# Nanobody design against a DUF2116 family Zn-ribbon protein

The target is a DUF2116 family Zn-ribbon domain-containing protein from a Bacteroidales bacterium.

Target sequence: MYKPINPEHQNSHCLECGEPIYGRADKKFCNSGCRNSFHAHLRSEGRQKKHITLNLLAANYGILENLLRIQKTSCPMDSLLDMGFRPEYVTHTAEKRGRHTEYRCFDIAYYISAAKIFNLHRV

Starting nanobody, numbered sequentially along the chain: DVQLQESGGGSVQAGGSLTLSCTASGLLLFLIGMGWYRQAPGKERELIATINYVGVTKYKDSVQGRFIITRDNTGDNTKSTVTLQMNRLKPEDTAVYYCNTRDAITGEETWGQGTRVTVSS

Predicted complex (target, then binder):
Amino acid sequence: MYKPINPEHQNSHCLECGEPIYGRADKKFCNSGCRNSFHAHLRSEGRQKKHITLNLLAANYGILENLLRIQKTSCPMDSLLDMGFRPEYVTHTAEKRGRHTEYRCFDIAYYISAAKIFNLHRV
Amino acid sequence: DVQLQESGGGSVQAGGSLTLSCTASGLLLFLIGMGWYRQAPGKERELIATINYVGVTKYKDSVQGRFIITRDNTGDNTKSTVTLQMNRLKPEDTAVYYCNTRDAITGEETWGQGTRVTVSS
Repeated sequence: MYKPINPEHQNSHCLECGEPIYGRADKKFCNSGCRNSFHAHLRSEGRQKKHITLNLLAANYGILENLLRIQKTSCPMDSLLDMGFRPEYVTHTAEKRGRHTEYRCFDIAYYISAAKIFNLHRV
Repeated sequence: DVQLQESGGGSVQAGGSLTLSCTASGLLLFLIGMGWYRQAPGKERELIATINYVGVTKYKDSVQGRFIITRDNTGDNTKSTVTLQMNRLKPEDTAVYYCNTRDAITGEETWGQGTRVTVSS
């Protein structure tokens, strides 16, 4: 019985160390050590990507929370960006009547116009 | 109003390192961008590094890779400490270094008293 060659996984070199592989056509690693190291690197990269996004959300939240603490419910967008706000990072969006999108960073909600954020409040 | 206290500076031979520190005290420091300017004798004051509340930095090309700016904020937004680590110093880095703050909403600025850095060849 033939082992089918999977073109998506066919390669002649170890995915971790780059050395030639001998054996089955579907073999991707020299040994279990290289396989384990490769998957450890993938797990580490995944944790780093998640950590980066969570930090950006936390930074946004801190800025919004501080604005609420001083009772500002609106802020010019240029000023907000200067504080380090990243408007592309949100936890929720919701369509509201009147064609406005409500944005949310955890328990703080707001709206965006071209010049500012506004109606900043806790939900 | 923001109050600034600077420390560090002094004389060092070319290739050496120095650390400058600036502590801003006041209210609402999350609104405040911070940075360092320098002024060599007979020259205009120039911006060399900035850092905003969340830690995003910008550097003048001539110091990029040699200088590192960092910022530590208290949780109540009443103090921020900015540190400028200056590495591989050159004689052309000789200047008075000024800590600066800028309010993100009003544009109002506050300046430190200045800290002399001398780099001898």

All structures and binding outcomes here are predicted by computation, not measured.

## 1. N52Y/Y53F

In the nanobody's CDR2, N52 rests against target M83 and Y53 hydrogen-bonds to target N66. Predicted binding is reduced relative to the starting baseline, and no reliable pose emerges. Crowding by a ring at 52 or loss of the hydroxyl at 53 could be responsible.

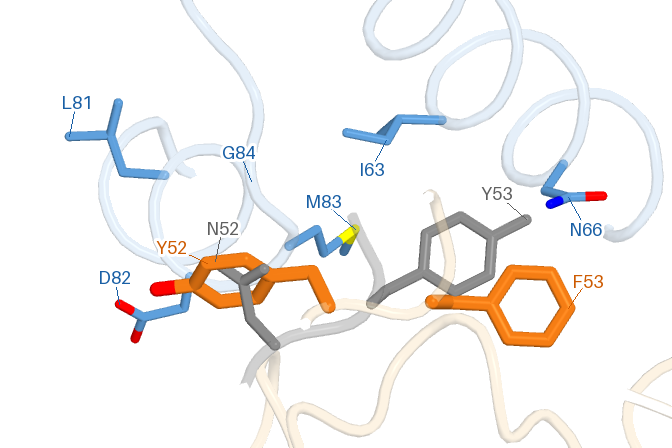
N52Y/Y53F near target N66 and M83, with old side chains gray, new ones orange and target residues blue. Only one of the repeated predictions is pictured each time, with dashes for its possible hydrogen bonds; the text counts only contacts that most of the models share.

## 2. F30V/Y53M

F30 in CDR1 lies against target N66, L67, I70 and M83, while Y53 bonds to N66. This mutant's predicted binding is sharply reduced, and its placement is uncertain. Valine probably covers too little of that largely hydrophobic patch, though Y53M may contribute.

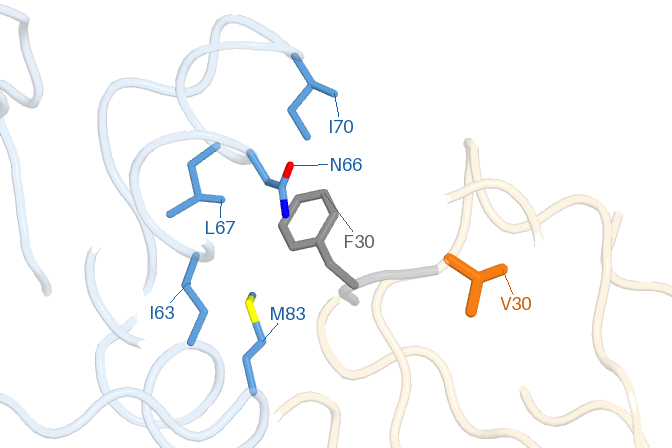
F30V on the baseline pose, near target N66, L67, I70 and M83.

## 3. N52H/Y53E

These changes replace the CDR2 residues touching target M83 and N66. Predicted binding is greatly reduced, with no dependable pose. Histidine may be too bulky at 52, or glutamate may sit poorly near the target's hydrophobic I63 and M83.

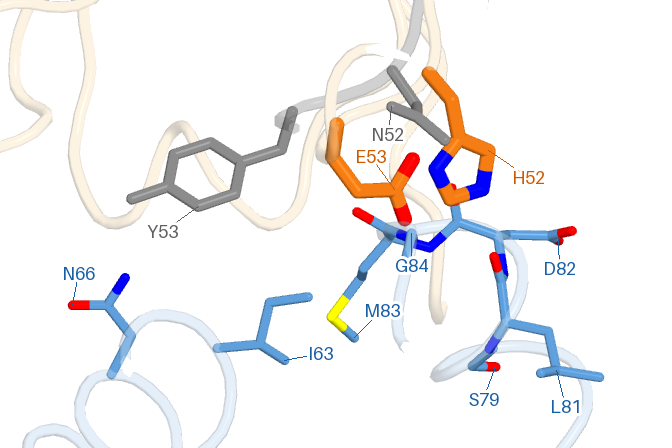
N52H/Y53E on the baseline pose, near target I63, N66 and M83.

## 4. Y53S/A104P

Y53 bonds to target N66, while A104 in CDR3 touches target M83 and makes a backbone hydrogen bond to target S79. The pair leaves predicted binding much reduced and the pose unresolved. Serine lacks tyrosine's reach and proline constrains the backbone, so either could be responsible.

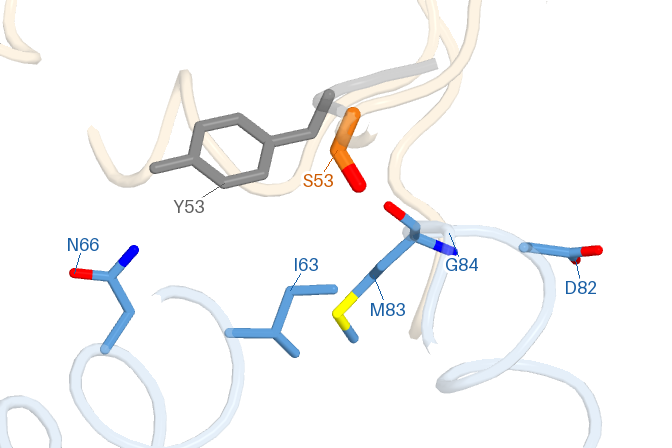
Y53S on the baseline pose, near target I63, N66 and M83.

## 5. L28I/V54I

L28 in CDR1 contacts target I70, and V54 in CDR2 nestles against target A59, I63 and G84. Conservative as the changes are, predicted binding is strongly reduced, without a credible pose. An extra carbon at 54 or altered branching at 28 may spoil a close fit.

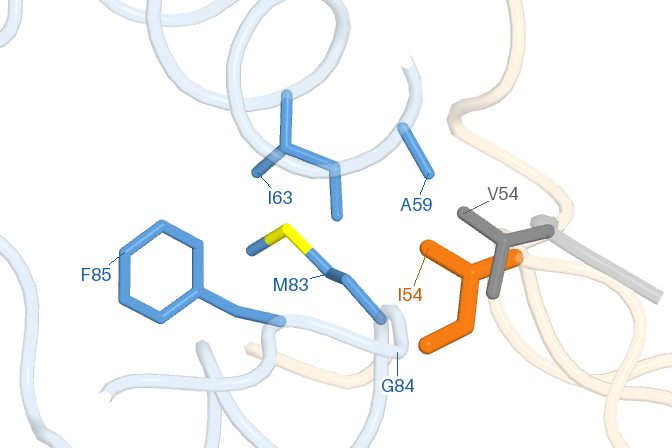
V54I on the baseline pose, near target A59, I63 and G84.

## 6. V54W

Only V54 changes here, at its site against target A59, I63 and G84. Predicted binding is heavily reduced, and the nanobody cannot be placed reliably. The site probably has little room for anything larger than valine, which would also fit the previous mutant.

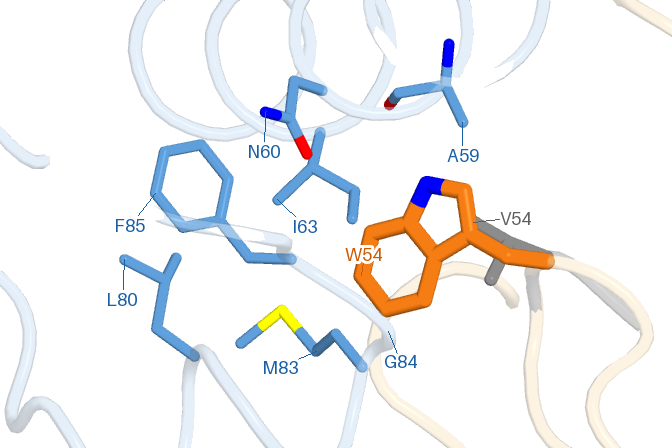
V54W on the baseline pose, near target A59, I63 and G84.

## 7. I105L

I105 in CDR3 leans on target K72 and M83. With leucine, predicted binding is improved, and this mutant becomes the baseline. L105 keeps the same partners, while nanobody L28 loses its packing against target I70. The contacts do not explain the gain, though leucine's shape may fit more comfortably.

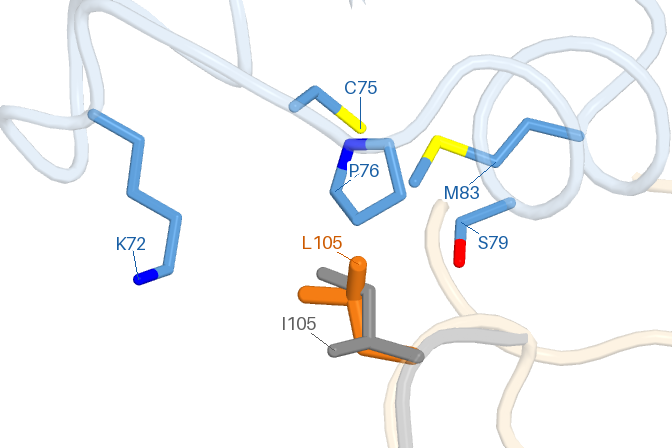
I105L near target K72 and M83.

## 8. L31E/L105F

L31 in CDR1 touches target M83, and L105 touches both K72 and M83. Predicted binding is markedly reduced, with no settled pose. A charge beside the hydrophobic methionine could be costly, as could a rigid ring at 105.

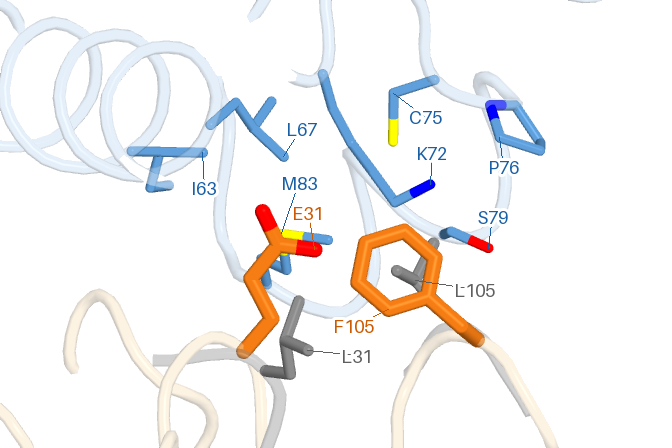
L31E/L105F on the baseline pose, near target K72 and M83.

## 9. G33V/Y53F

G33 in CDR1 has no stable target contact, and Y53 now only grazes target I63, N66 and M83. Predicted binding is improved, so both changes enter the baseline. V33 packs against target D82, F53 just brushes M83, and nanobody framework residue N77 loses its hydrogen bond to N66.

The added valine contact is a plausible source of the gain, though neither change is isolated. The tyrosine hydroxyl appears dispensable here, which casts suspicion on N52Y in the first mutant.

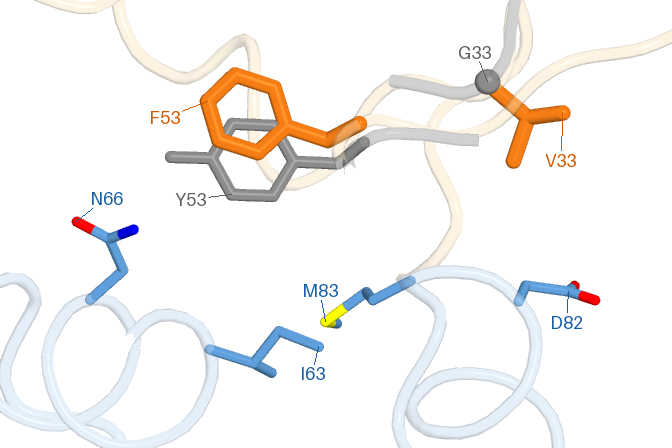
G33V/Y53F near target I63, N66, D82 and M83.

## 10. R102G

R102 in CDR3 forms a salt bridge with target D82 in the current baseline. Removing its side chain leaves predicted binding greatly reduced. G102 makes no lasting contact, and nanobody V54 also slips off target I63. The charge pair likely helps anchor the interface, and glycine may loosen the loop as well.

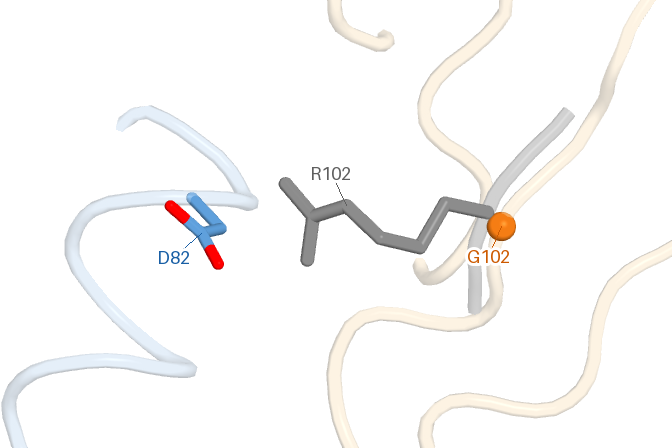
R102G near target D82.

## 11. A104P

A104, with its backbone bond to target S79 and contact with M83, now changes alone. Predicted binding is sharply reduced, and no trustworthy pose forms. Proline has no backbone NH and restricts the loop's shape, so it probably disrupts the geometry that the S79 bond needs.

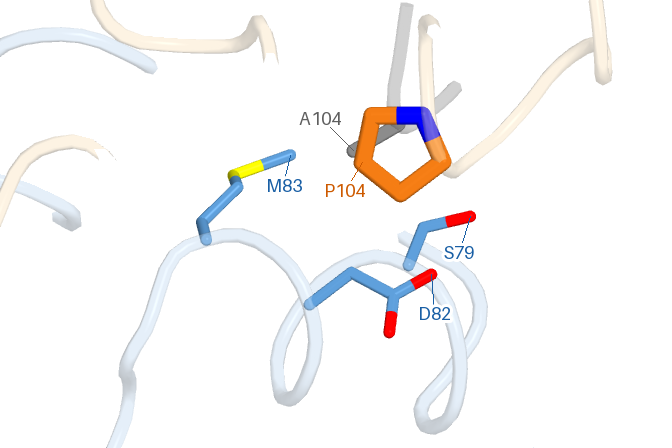
A104P on the baseline pose, near target S79, D82 and M83.

## 12. F30Y/L31I

F30 covers target N66, L67, I70 and M83, and its neighbor L31 also touches M83. For this mutant, predicted binding is much reduced and the pose is in doubt. The patch may not accommodate an added hydroxyl, or isoleucine's branching may disturb CDR1.

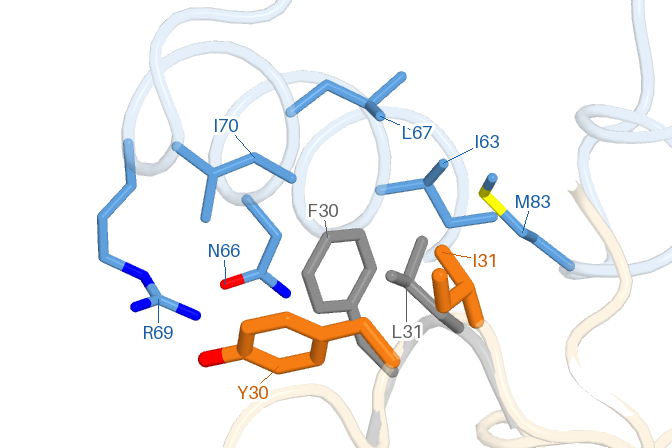
F30Y/L31I on the baseline pose, near target L67, I70 and M83.

## 13. L28E

L28 by now makes only glancing contact with target I70. Glutamate improves predicted binding and joins the baseline. E28 forms a salt bridge with target R69 and packs against I70, while nanobody N77 regains its bond to N66. Glutamate likely suits this spot because its carbon stem can lie on I70 while its carboxylate reaches the arginine.

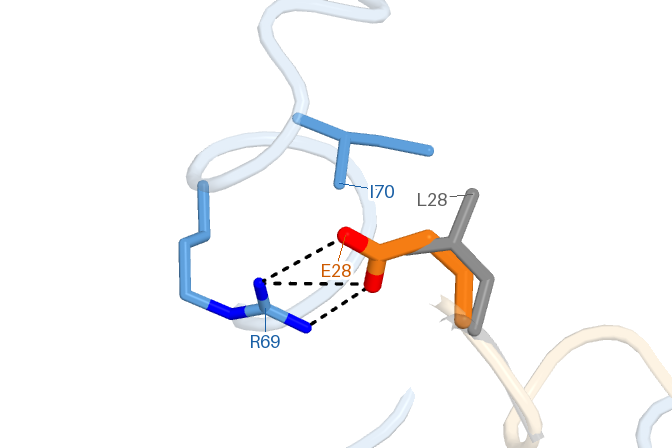
L28E near target R69 and I70.

## 14. R102D

This change reverses the charge of R102, the partner of target D82. Predicted binding is strongly reduced. D102 holds no steady contact, presumably because it is both short and repelled by the target's aspartate.

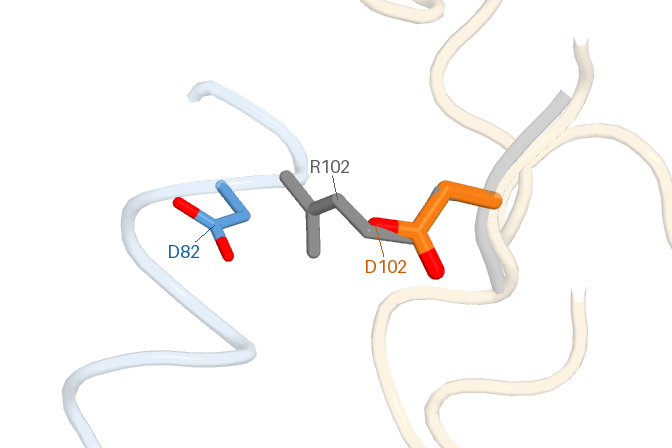
R102D near target D82.

## 15. R102H

Histidine now replaces the arginine paired with target D82. Predicted binding is reduced, though less severely than with glycine or aspartate. H102 only skims D82. Shorter and mostly uncharged, it probably preserves just a trace of the interaction.

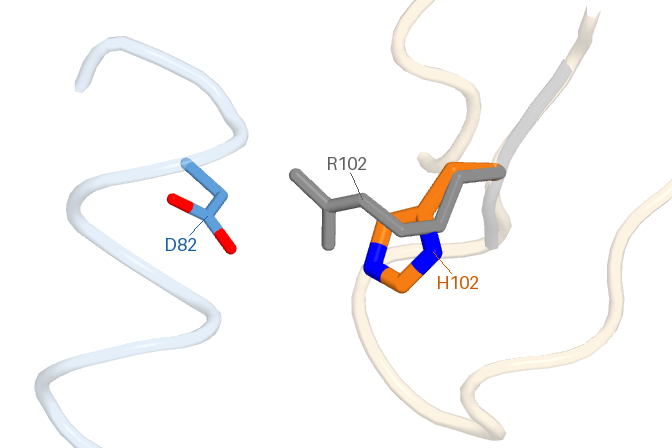
R102H near target D82.

## 16. F30Y/R102N

F30 sits on the target patch around L67 and I70, and R102 pairs with target D82. Together the changes leave predicted binding heavily reduced, with no reliable placement. Losing the arginine could suffice, so the cost of F30Y itself remains uncertain.

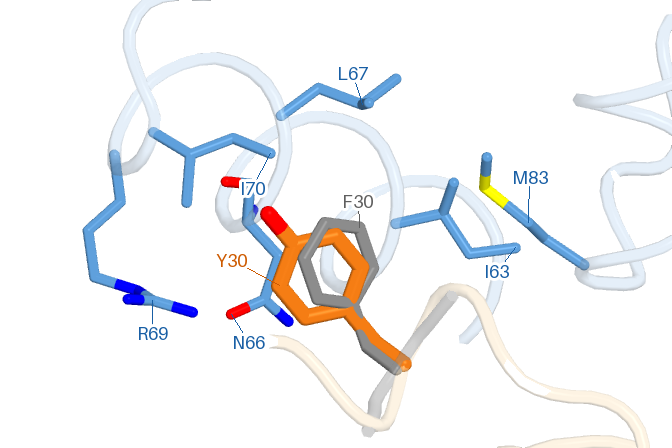
F30Y on the baseline pose, near target N66, L67, I70 and M83.

## 17. N52G/A104Q

N52 touches target M83 and now hydrogen-bonds to the backbone of target D82. A104 packs against target S79 and M83, keeping its backbone bond to S79. Predicted binding is essentially unchanged, and the baseline stays as it is.

Q104 retains alanine's contacts, while G52 scarcely reaches D82 and M83. Nanobody F53 and V54 gain backbone-to-backbone bonds with target M83, and nanobody V56 meets target G84. In exchange, F30 and L31 leave M83, and R102 loses its salt bridge. Glycine may let CDR2 settle closer, offsetting those losses.

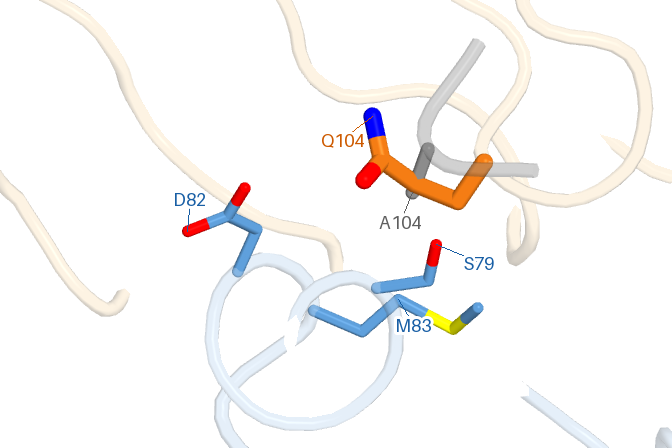
A104Q near target S79, D82 and M83.

## 18. I32L/T57A

Neither I32 in CDR1 nor T57 in CDR2 has a persistent target contact. Predicted binding is improved, and both changes are kept. The new residues also lack steady contacts, and nanobody N52 loses its bond to the target D82 backbone. The contacts leave this gain unexplained, although an indirect effect on loop shape is possible.

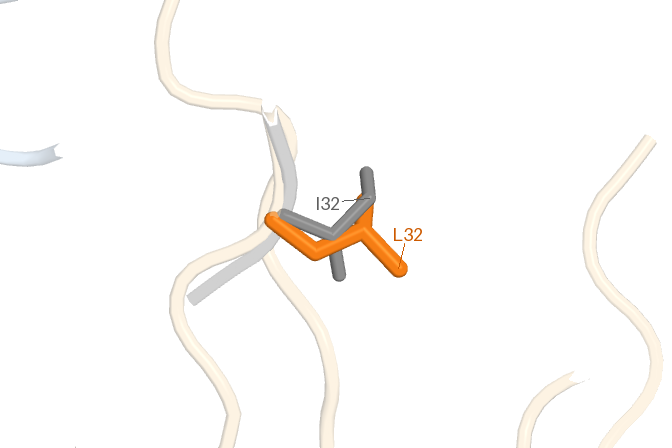
I32L, with no target residue close enough to be drawn.

## The best design

The last mutant is the best overall, carrying L28E/I32L/G33V/Y53F/T57A/I105L. Its predicted binding is greatly improved over the start, and its interface is modelled with confidence.

Final sequence: DVQLQESGGGSVQAGGSLTLSCTASGLELFLLVMGWYRQAPGKERELIATINFVGVAKYKDSVQGRFIITRDNTGDNTKSTVTLQMNRLKPEDTAVYYCNTRDALTGEETWGQGTRVTVSS

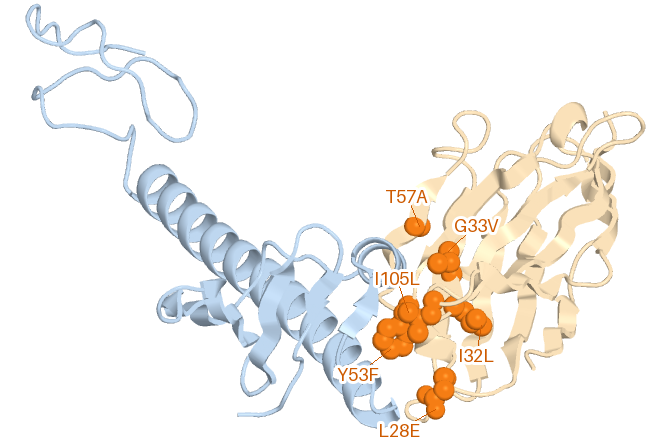
The final complex, with the target pale blue, the nanobody pale orange and side chains that differ from the start as orange spheres.

## What this target wants

The predictions favor close hydrophobic packing on a mostly helical surface. Target M83 is central, touched by nanobody F30, L31, N52, A104 and L105. Phenylalanine at 30 also covers target N66, L67 and I70. Leucine is favored over isoleucine at 105, and valine at 54 fits against target A59, I63 and G84. F53 adds contact with I63 and V33 with D82, although their benefit is seen only as a pair.

Complementary charges are favored around this core: nanobody E28 for target R69, and nanobody R102 for target D82. Hydrogen bonds from framework N77 to target N66 and from the backbone at 104 to target S79 complete the interface. Position 104 appears to accept glutamine as well as alanine.

The clearest things to avoid are tryptophan at 54, proline at 104, and glycine, aspartate or histidine at 102. Rings at 52, phenylalanine at 105 and replacements at 30 or 31 also look unfavorable, but that evidence comes only from paired changes.